# Fitting a helical minibinder to GrdX

How does a small protein grip a surface that mixes oily side chains with charged and polar ones? It has to cover the former without leaving the latter short of partners. That is the problem posed by this site on GrdX, a protein from Peptococcaceae, whose sequence here may represent just one domain. All the structures and binding effects below are model predictions, and none is an experimental finding.

The target: MERAFIISNNPKVWQAYPGSQKIEGSLRQVLVHARNLIHLGCSVINHPLAGSVQLNETPFKSLILTAKSKTVDDRSVRLMESAMEVLNHSPALERKWSERVIRDFQRMDLSLLQSAVDSLPAGFILEGGSLPLPEREEERNL

The starting binder, 69 residues long: MSVKEEIERIYKKAKRRFKRRKGKSRVFKIGFRLIKRYYKRAKKEKNPKNLRYLLKNAKIAYEIFLRHG

Here is the predicted structure of the unmutated complex.
Amino acid sequence: MERAFIISNNPKVWQAYPGSQKIEGSLRQVLVHARNLIHLGCSVINHPLAGSVQLNETPFKSLILTAKSKTVDDRSVRLMESAMEVLNHSPALERKWSERVIRDFQRMDLSLLQSAVDSLPAGFILEGGSLPLPEREEERNL
Amino acid sequence: MSVKEEIERIYKKAKRRFKRRKGKSRVFKIGFRLIKRYYKRAKKEKNPKNLRYLLKNAKIAYEIFLRHG
């Protein structure tokens, strides 16, 4: 069984996945942290550009990484370079989001991560497990 | 109703509302873009599990969309 873990700057992700590494900072800091781990031998499982929201439009990002291997994964390096390139060439929005918009972005990021966790390849175990809130309460109000 | 049909219904409702609104906020635009992309992916998706994820995410995006537009 191979081990996977989450890094995220999203408090809702920290709550749902207590084994996640907390990044108290920007989306950029999440990408930098992932890049450092990849150069230490981790691989990224979910595509950093997935999720349909442009990197400069959301303040939250959650990534699933594998435990270190002996070698650096070239694919993961290229994926992270692409994500950093997008972020570097997109002007940061100076607009502050309202508290409600922040919660909406947090909810969307969590949902995309949950989908990625549920689609983990066979043979992976997520470190620390999940404490799923029933996916339910907010969705059942639709 | 099938999962694909439910996603299409969400997209069509969102499209009508999007066309109707003047002075669209940024979050309203983001929400519509998400719904549209999930709909387009759903048309190509063959795996029922992935279709259910697309529906879940489309419903969340629609809720956000309605809140801001």

The binder presents its second and third helices to GrdX. Helix 2 runs past the target's S52, V53 and E57 loop residues and on to W97. Helix 3 lies along the target helix that carries D104, R107, M108, S111 and D118. Each mutant is built on the incumbent, the best design so far, and compared with it.

## The two contact helices

The binder's I60, in helix 3, rests against the target's R107. Is I60V harmful or helpful to the complex? Helpful, the model predicts. Valine keeps R107 and also meets M108, although the binder's Y53 loses a hydrogen bond to the target's D118. Being one carbon smaller may let it sit more snugly. I60V joins the incumbent.

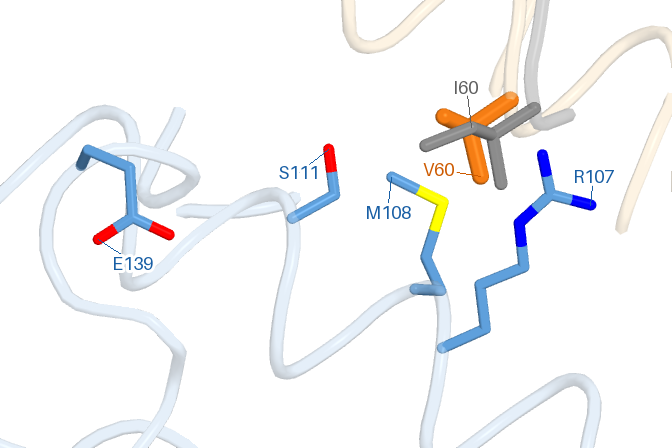
I60V near the target's R107, M108 and S111, with the old side chain gray, the new one orange and target residues blue. Dashes in these pictures mark polar contacts in a single prediction; the text counts only contacts that most of the models share.

One turn away, the binder's K56 hydrogen-bonds to the target's Q114. Would K56E make a stronger or a weaker candidate? Much weaker, by prediction. The binder shifts, and glutamate only grazes R136 in the target's tail. The lost bond probably matters, and a negative charge may be unwelcome near the target's D118.

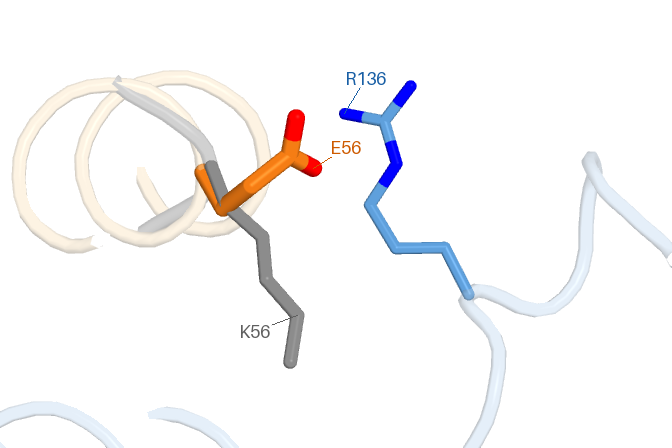
K56E with the target's R136.

In helix 2, the binder's R33 forms a salt bridge with the target's E57. Does R33P leave GrdX bound more firmly than the incumbent does? No, far less firmly in the model. Proline makes no lasting contact, and the binder's R67 also loses its bridge to the target's D104. Besides removing a charge pair, proline likely disturbs the helix, since it has no backbone hydrogen to donate.

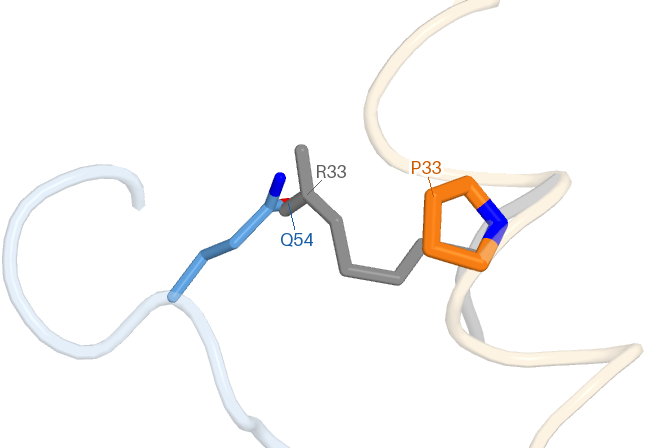
R33P with the target's Q54.

That same R67, at the end of helix 3, pairs with D104 but sits near the target's similarly charged R107. Does R67N hurt or help? It is predicted to hurt. Asparagine touches and hydrogen-bonds to the target's R100, but gives up the salt bridge. The charge pair seems worth more than these new bonds and any relief from repulsion.

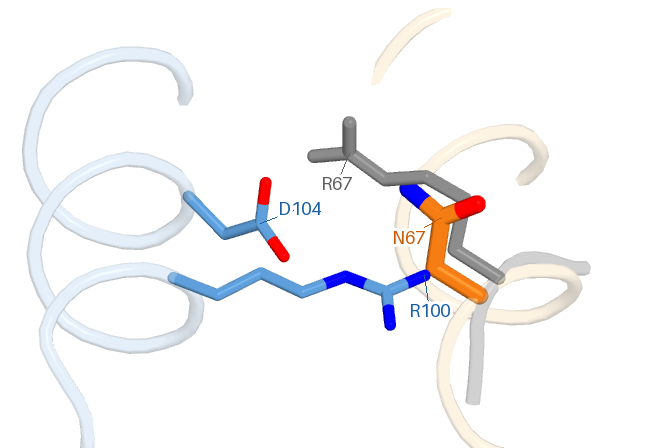
R67N with the target's R100 and D104.

The binder's A61, also in helix 3, only brushes the target's M108. Is A61L a stronger or a weaker candidate? Much weaker, the calculation suggests. Leucine does make contact with M108, while the binder's K49 loses a hydrogen bond to the backbone of the target's D118. The new contact looks attractive, so crowding is a plausible explanation for the loss.

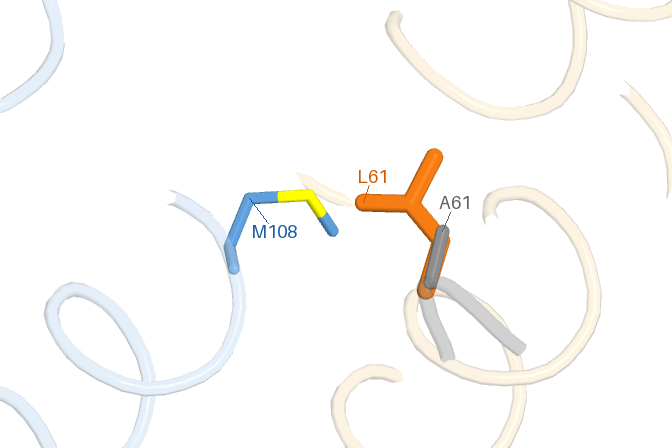
A61L with the target's M108.

## Facing Q114 and D118

Back at the binder's K56, with its bond to the target's Q114, does K56H give a firmer hold? No, the predicted hold is far looser. Histidine finds no stable partner, the binder moves, and its N57 and V60 both leave the target's M108. Since a mostly neutral replacement fares badly too, charge reversal is not the whole story here. Lysine's reach and positive tip may both count.

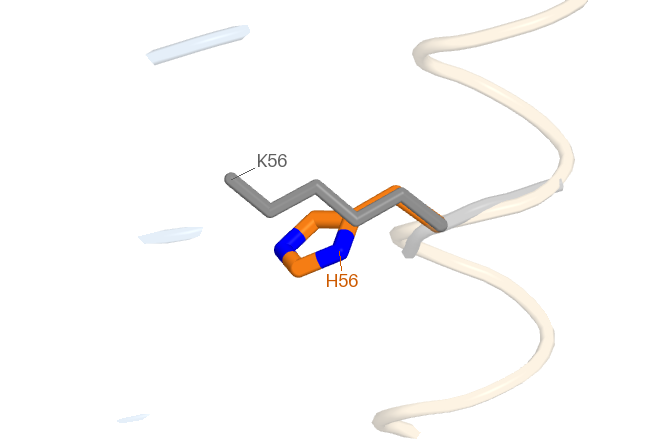
K56H, with no target residue close enough to draw.

The binder's Y53 lies against the target's S115 and D118. Is Y53L harmful or helpful? Very harmful, according to the model. Leucine only skims Q114, S115 and D118, and the shifted binder loses its K56 hydrogen bond and some contact with M108. A shorter, purely oily side chain seems a poor match for this polar patch.

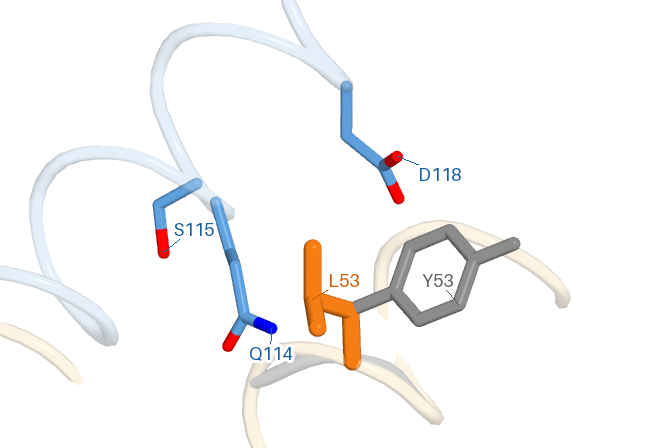
Y53L with the target's Q114, S115 and D118.

## Beside the G51 loop

The binder's R37, in helix 2, leans on the target's S52. Would R37H be stronger or weaker? Weaker, the model suggests. Histidine touches G51 instead, and the binder resettles, with its V27 trading the target's W97 and V101 for F105. The short ring may be unable to stand in for arginine without displacing the helix.

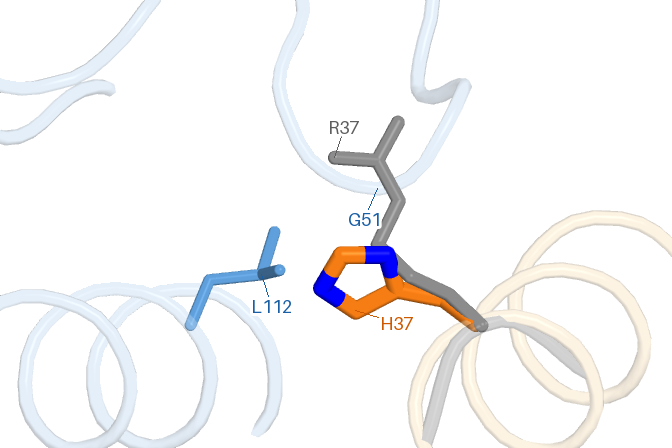
R37H with the target's G51 and L112.

Starting from the same arginine against S52, does R37M bind GrdX more firmly? No, much less firmly, as computed. Methionine goes to the target's L112, V27 again leaves W97 and V101, and K49 loses its bond to D118. In this incumbent, an oily contact apparently does not make up for the rearrangement.

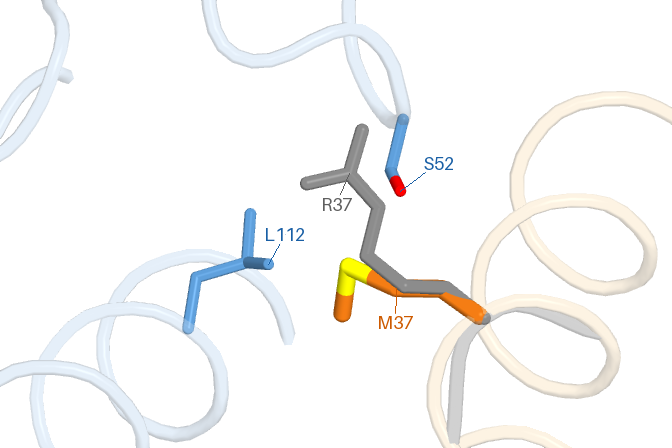
R37M with the target's S52 and L112.

The binder's Y38 hydrogen-bonds to the backbone of the target's G51 and touches M108. Across in helix 3, its N57 contacts M108 and L112 and hydrogen-bonds to S111 and S115. Do Y38F and N57M together harm or help? They do great harm in the prediction, and the model cannot place the binder with confidence. Both substitutions remove hydrogen-bonding groups that may hold it in register, but this mutant cannot divide the blame.

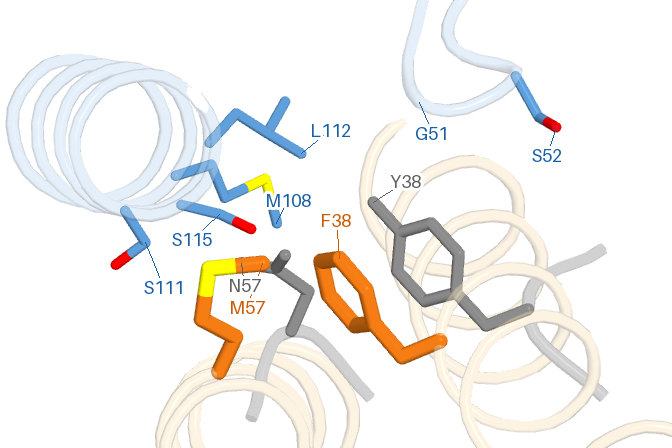
Y38F and N57M with the target's G51, S52, M108, S111, L112 and S115.

## Along the target helix

The binder's Y53 is still in place against the target's S115 and D118. Is Y53R a stronger or a weaker candidate? Stronger, by prediction. Arginine lies along Q114 and D118 and forms a salt bridge with the latter, which likely supplies what leucine could not. The binder also shifts, moving V27 from W97 and V101 to F105. That exchange appears in poorer mutants too, so it is no guide to the outcome. Y53R is carried forward alongside I60V.

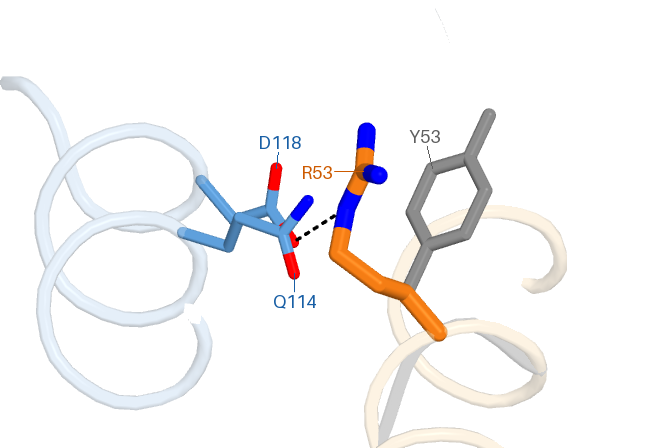
Y53R with the target's Q114 and D118.

In this new arrangement, the binder's N57 touches the target's S111 and hydrogen-bonds to Q114. Does N57M alone tighten the hold? No, it is expected to loosen it greatly. Methionine contacts S111, Q114 and S115 without the hydrogen bond, and the binder's R53 comes off Q114. These polar neighbors seem to favor a compact amide. N57M could therefore account for the earlier double mutant's result, leaving Y38F unresolved.

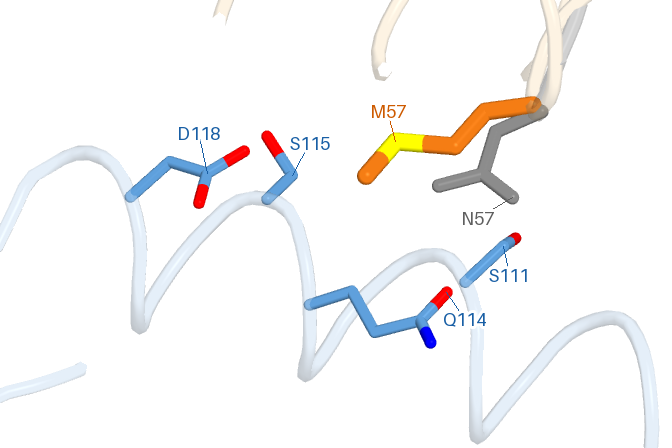
N57M with the target's S111, Q114, S115 and D118.

The binder's I64 sits against the target's D104 and M108. Is I64L harmful or helpful? Very harmful, in the model. Leucine retains only D104, and as the binder moves, its I30 also leaves M108. The two side chains have identical atoms, so the likely cause is shape: isoleucine branches closer to the backbone.

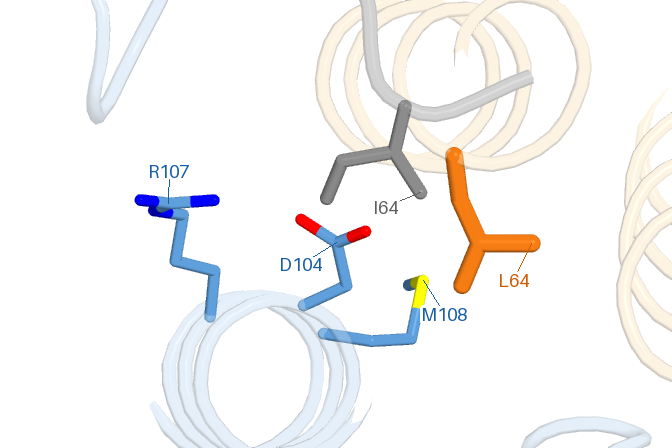
I64L with the target's D104, R107 and M108.

Near the binder's C terminus, H68 hydrogen-bonds to the target's D104. Would H68Y be stronger or weaker? Much weaker, as predicted. Tyrosine still bonds to D104 and adds contact with V101, but distant contacts vanish, including a bond from the binder's R41 to the target's S119. The local chemistry does not explain the drop, though the longer ring may nudge the whole helix.

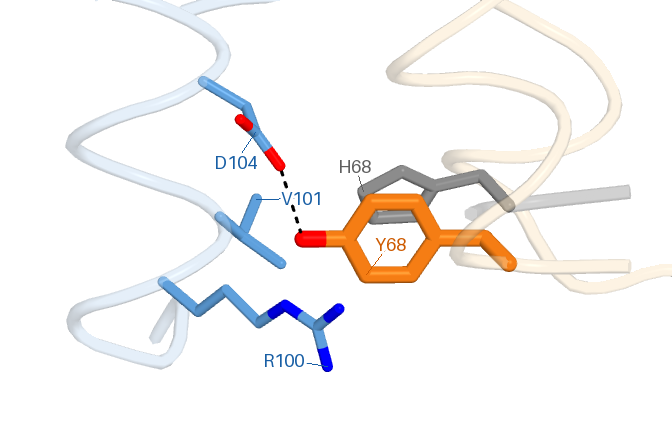
H68Y with the target's R100, V101 and D104.

## Along helix 2

The binder's K40 has no consistent contact with GrdX. Does K40R make the complex firmer? No, it is predicted to be about as firm. Arginine finds no partner either, and keeping the charge at an unengaged position would be expected to change little. The incumbent keeps its lysine.

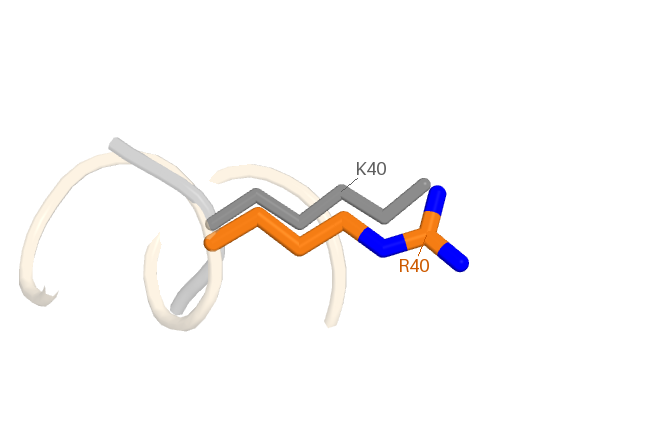
K40R, with no target residue near enough to show.

The binder's R41 hydrogen-bonds to the target's S115 and S119, while its I64 meets D104 and M108. Is R41K combined with I64L harmful or helpful? Very harmful, the model says. Lysine keeps neither bond, leucine again loses M108, and the binder shifts. Because I64L is already very costly alone, we learn only that R41K does not rescue it.

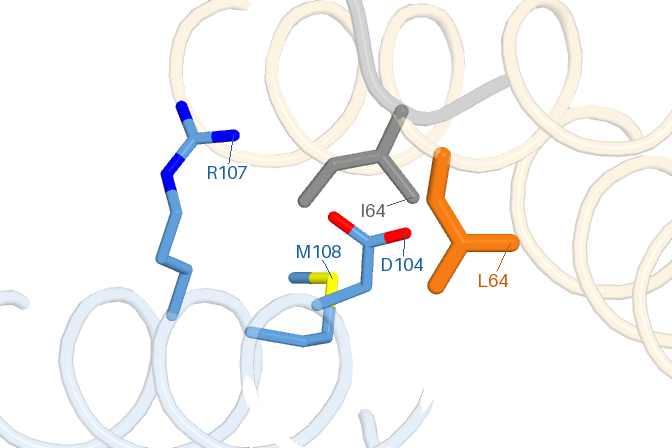
I64L with the target's D104, R107 and M108.

The binder's G31 hardly reaches the target's M108, and its R37 now hydrogen-bonds to S52 and touches L112. Do G31F and R37M together make a stronger or a weaker candidate? Stronger, by prediction. Phenylalanine meets both F105 and M108, methionine settles on G51, and the binder's R26 and V27 return to W97.

Filling the space beside two oily target residues is an appealing explanation, but G31F is never tested alone. R37M fares badly by itself in an earlier incumbent that lacks Y53R, so it may depend on its surroundings or simply be tolerated here. Both substitutions are carried forward.

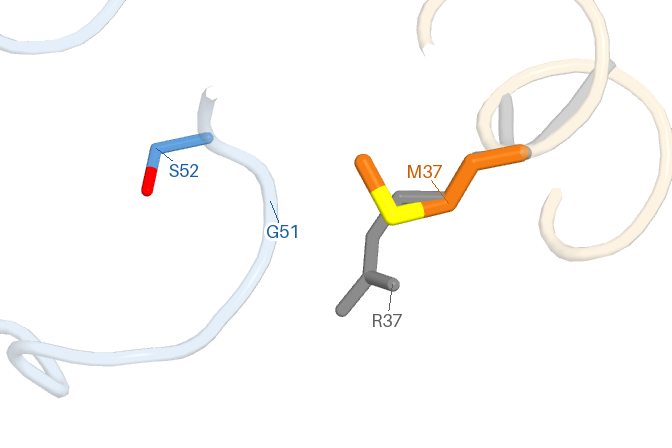
R37M with the target's G51 and S52.

With the binder's F31 spanning the target's F105 and M108, does F31L hold GrdX more firmly still? No, less firmly, as modeled. Leucine keeps M108 but misses F105, and the binder's neighboring I30 loses both F105 and V53. This suggests that the ring's size and shape contribute something that oiliness alone does not.

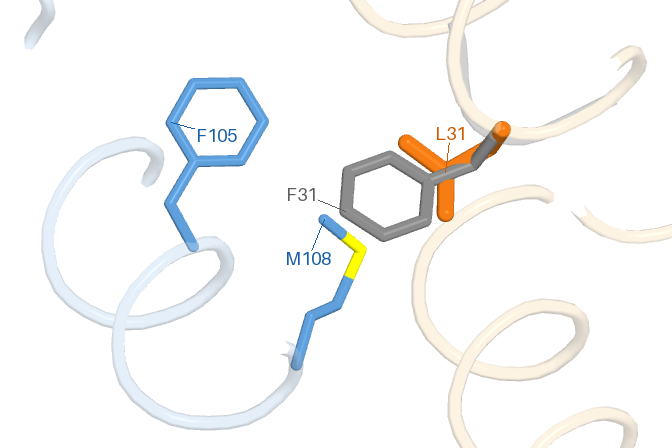
F31L with the target's F105 and M108.

## What GrdX asks of a binder

The best design overall carries G31F, R37M, Y53R and I60V. It is predicted to be a far better candidate than the starting binder, and its interface is modeled with confidence.

Its sequence: MSVKEEIERIYKKAKRRFKRRKGKSRVFKIFFRLIKMYYKRAKKEKNPKNLRRLLKNAKVAYEIFLRHG

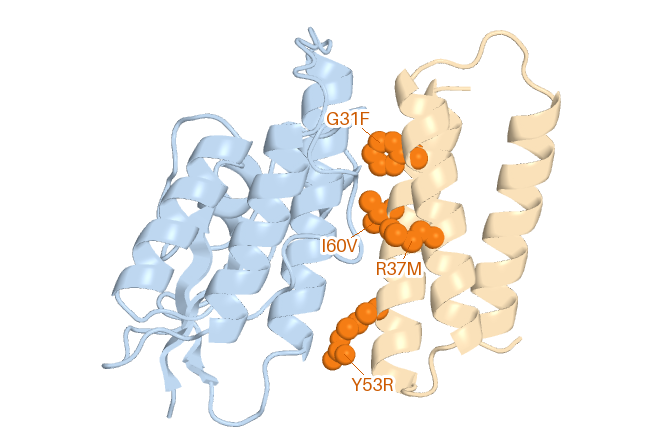
The final complex, with GrdX pale blue, the binder pale orange and the side chains that differ from the start as orange spheres.

The predictions favor a closely fitted oily center around the target's F105 and M108. On the binder, that means an aromatic ring at 31, valine at 60, a small residue at 61 and isoleucine at 64. Its V27, I30 and L34 extend the contact toward the target's W97 and the S52 loop, though they are never varied. Methionine at binder position 37 is supported only in company with F31 and R53.

Around that center, the predictions favor matched charges and hydrogen bonds. The binder's R53 pairs with the target's D118, R67 with D104 and R33 with E57, while the untested E63 pairs with R107. Its K56 and N57 serve the polar stretch from S111 to S115, H68 bonds to D104, and Y38 bonds to the backbone of G51.

The substitutions to avoid, by these predictions, are proline within helix 2, oily residues at binder positions 53 and 57, glutamate or histidine at 56, loss of the charge at 67, and extra bulk at 61 or 68. Even a change as modest as isoleucine to leucine at 64 carries a large predicted cost.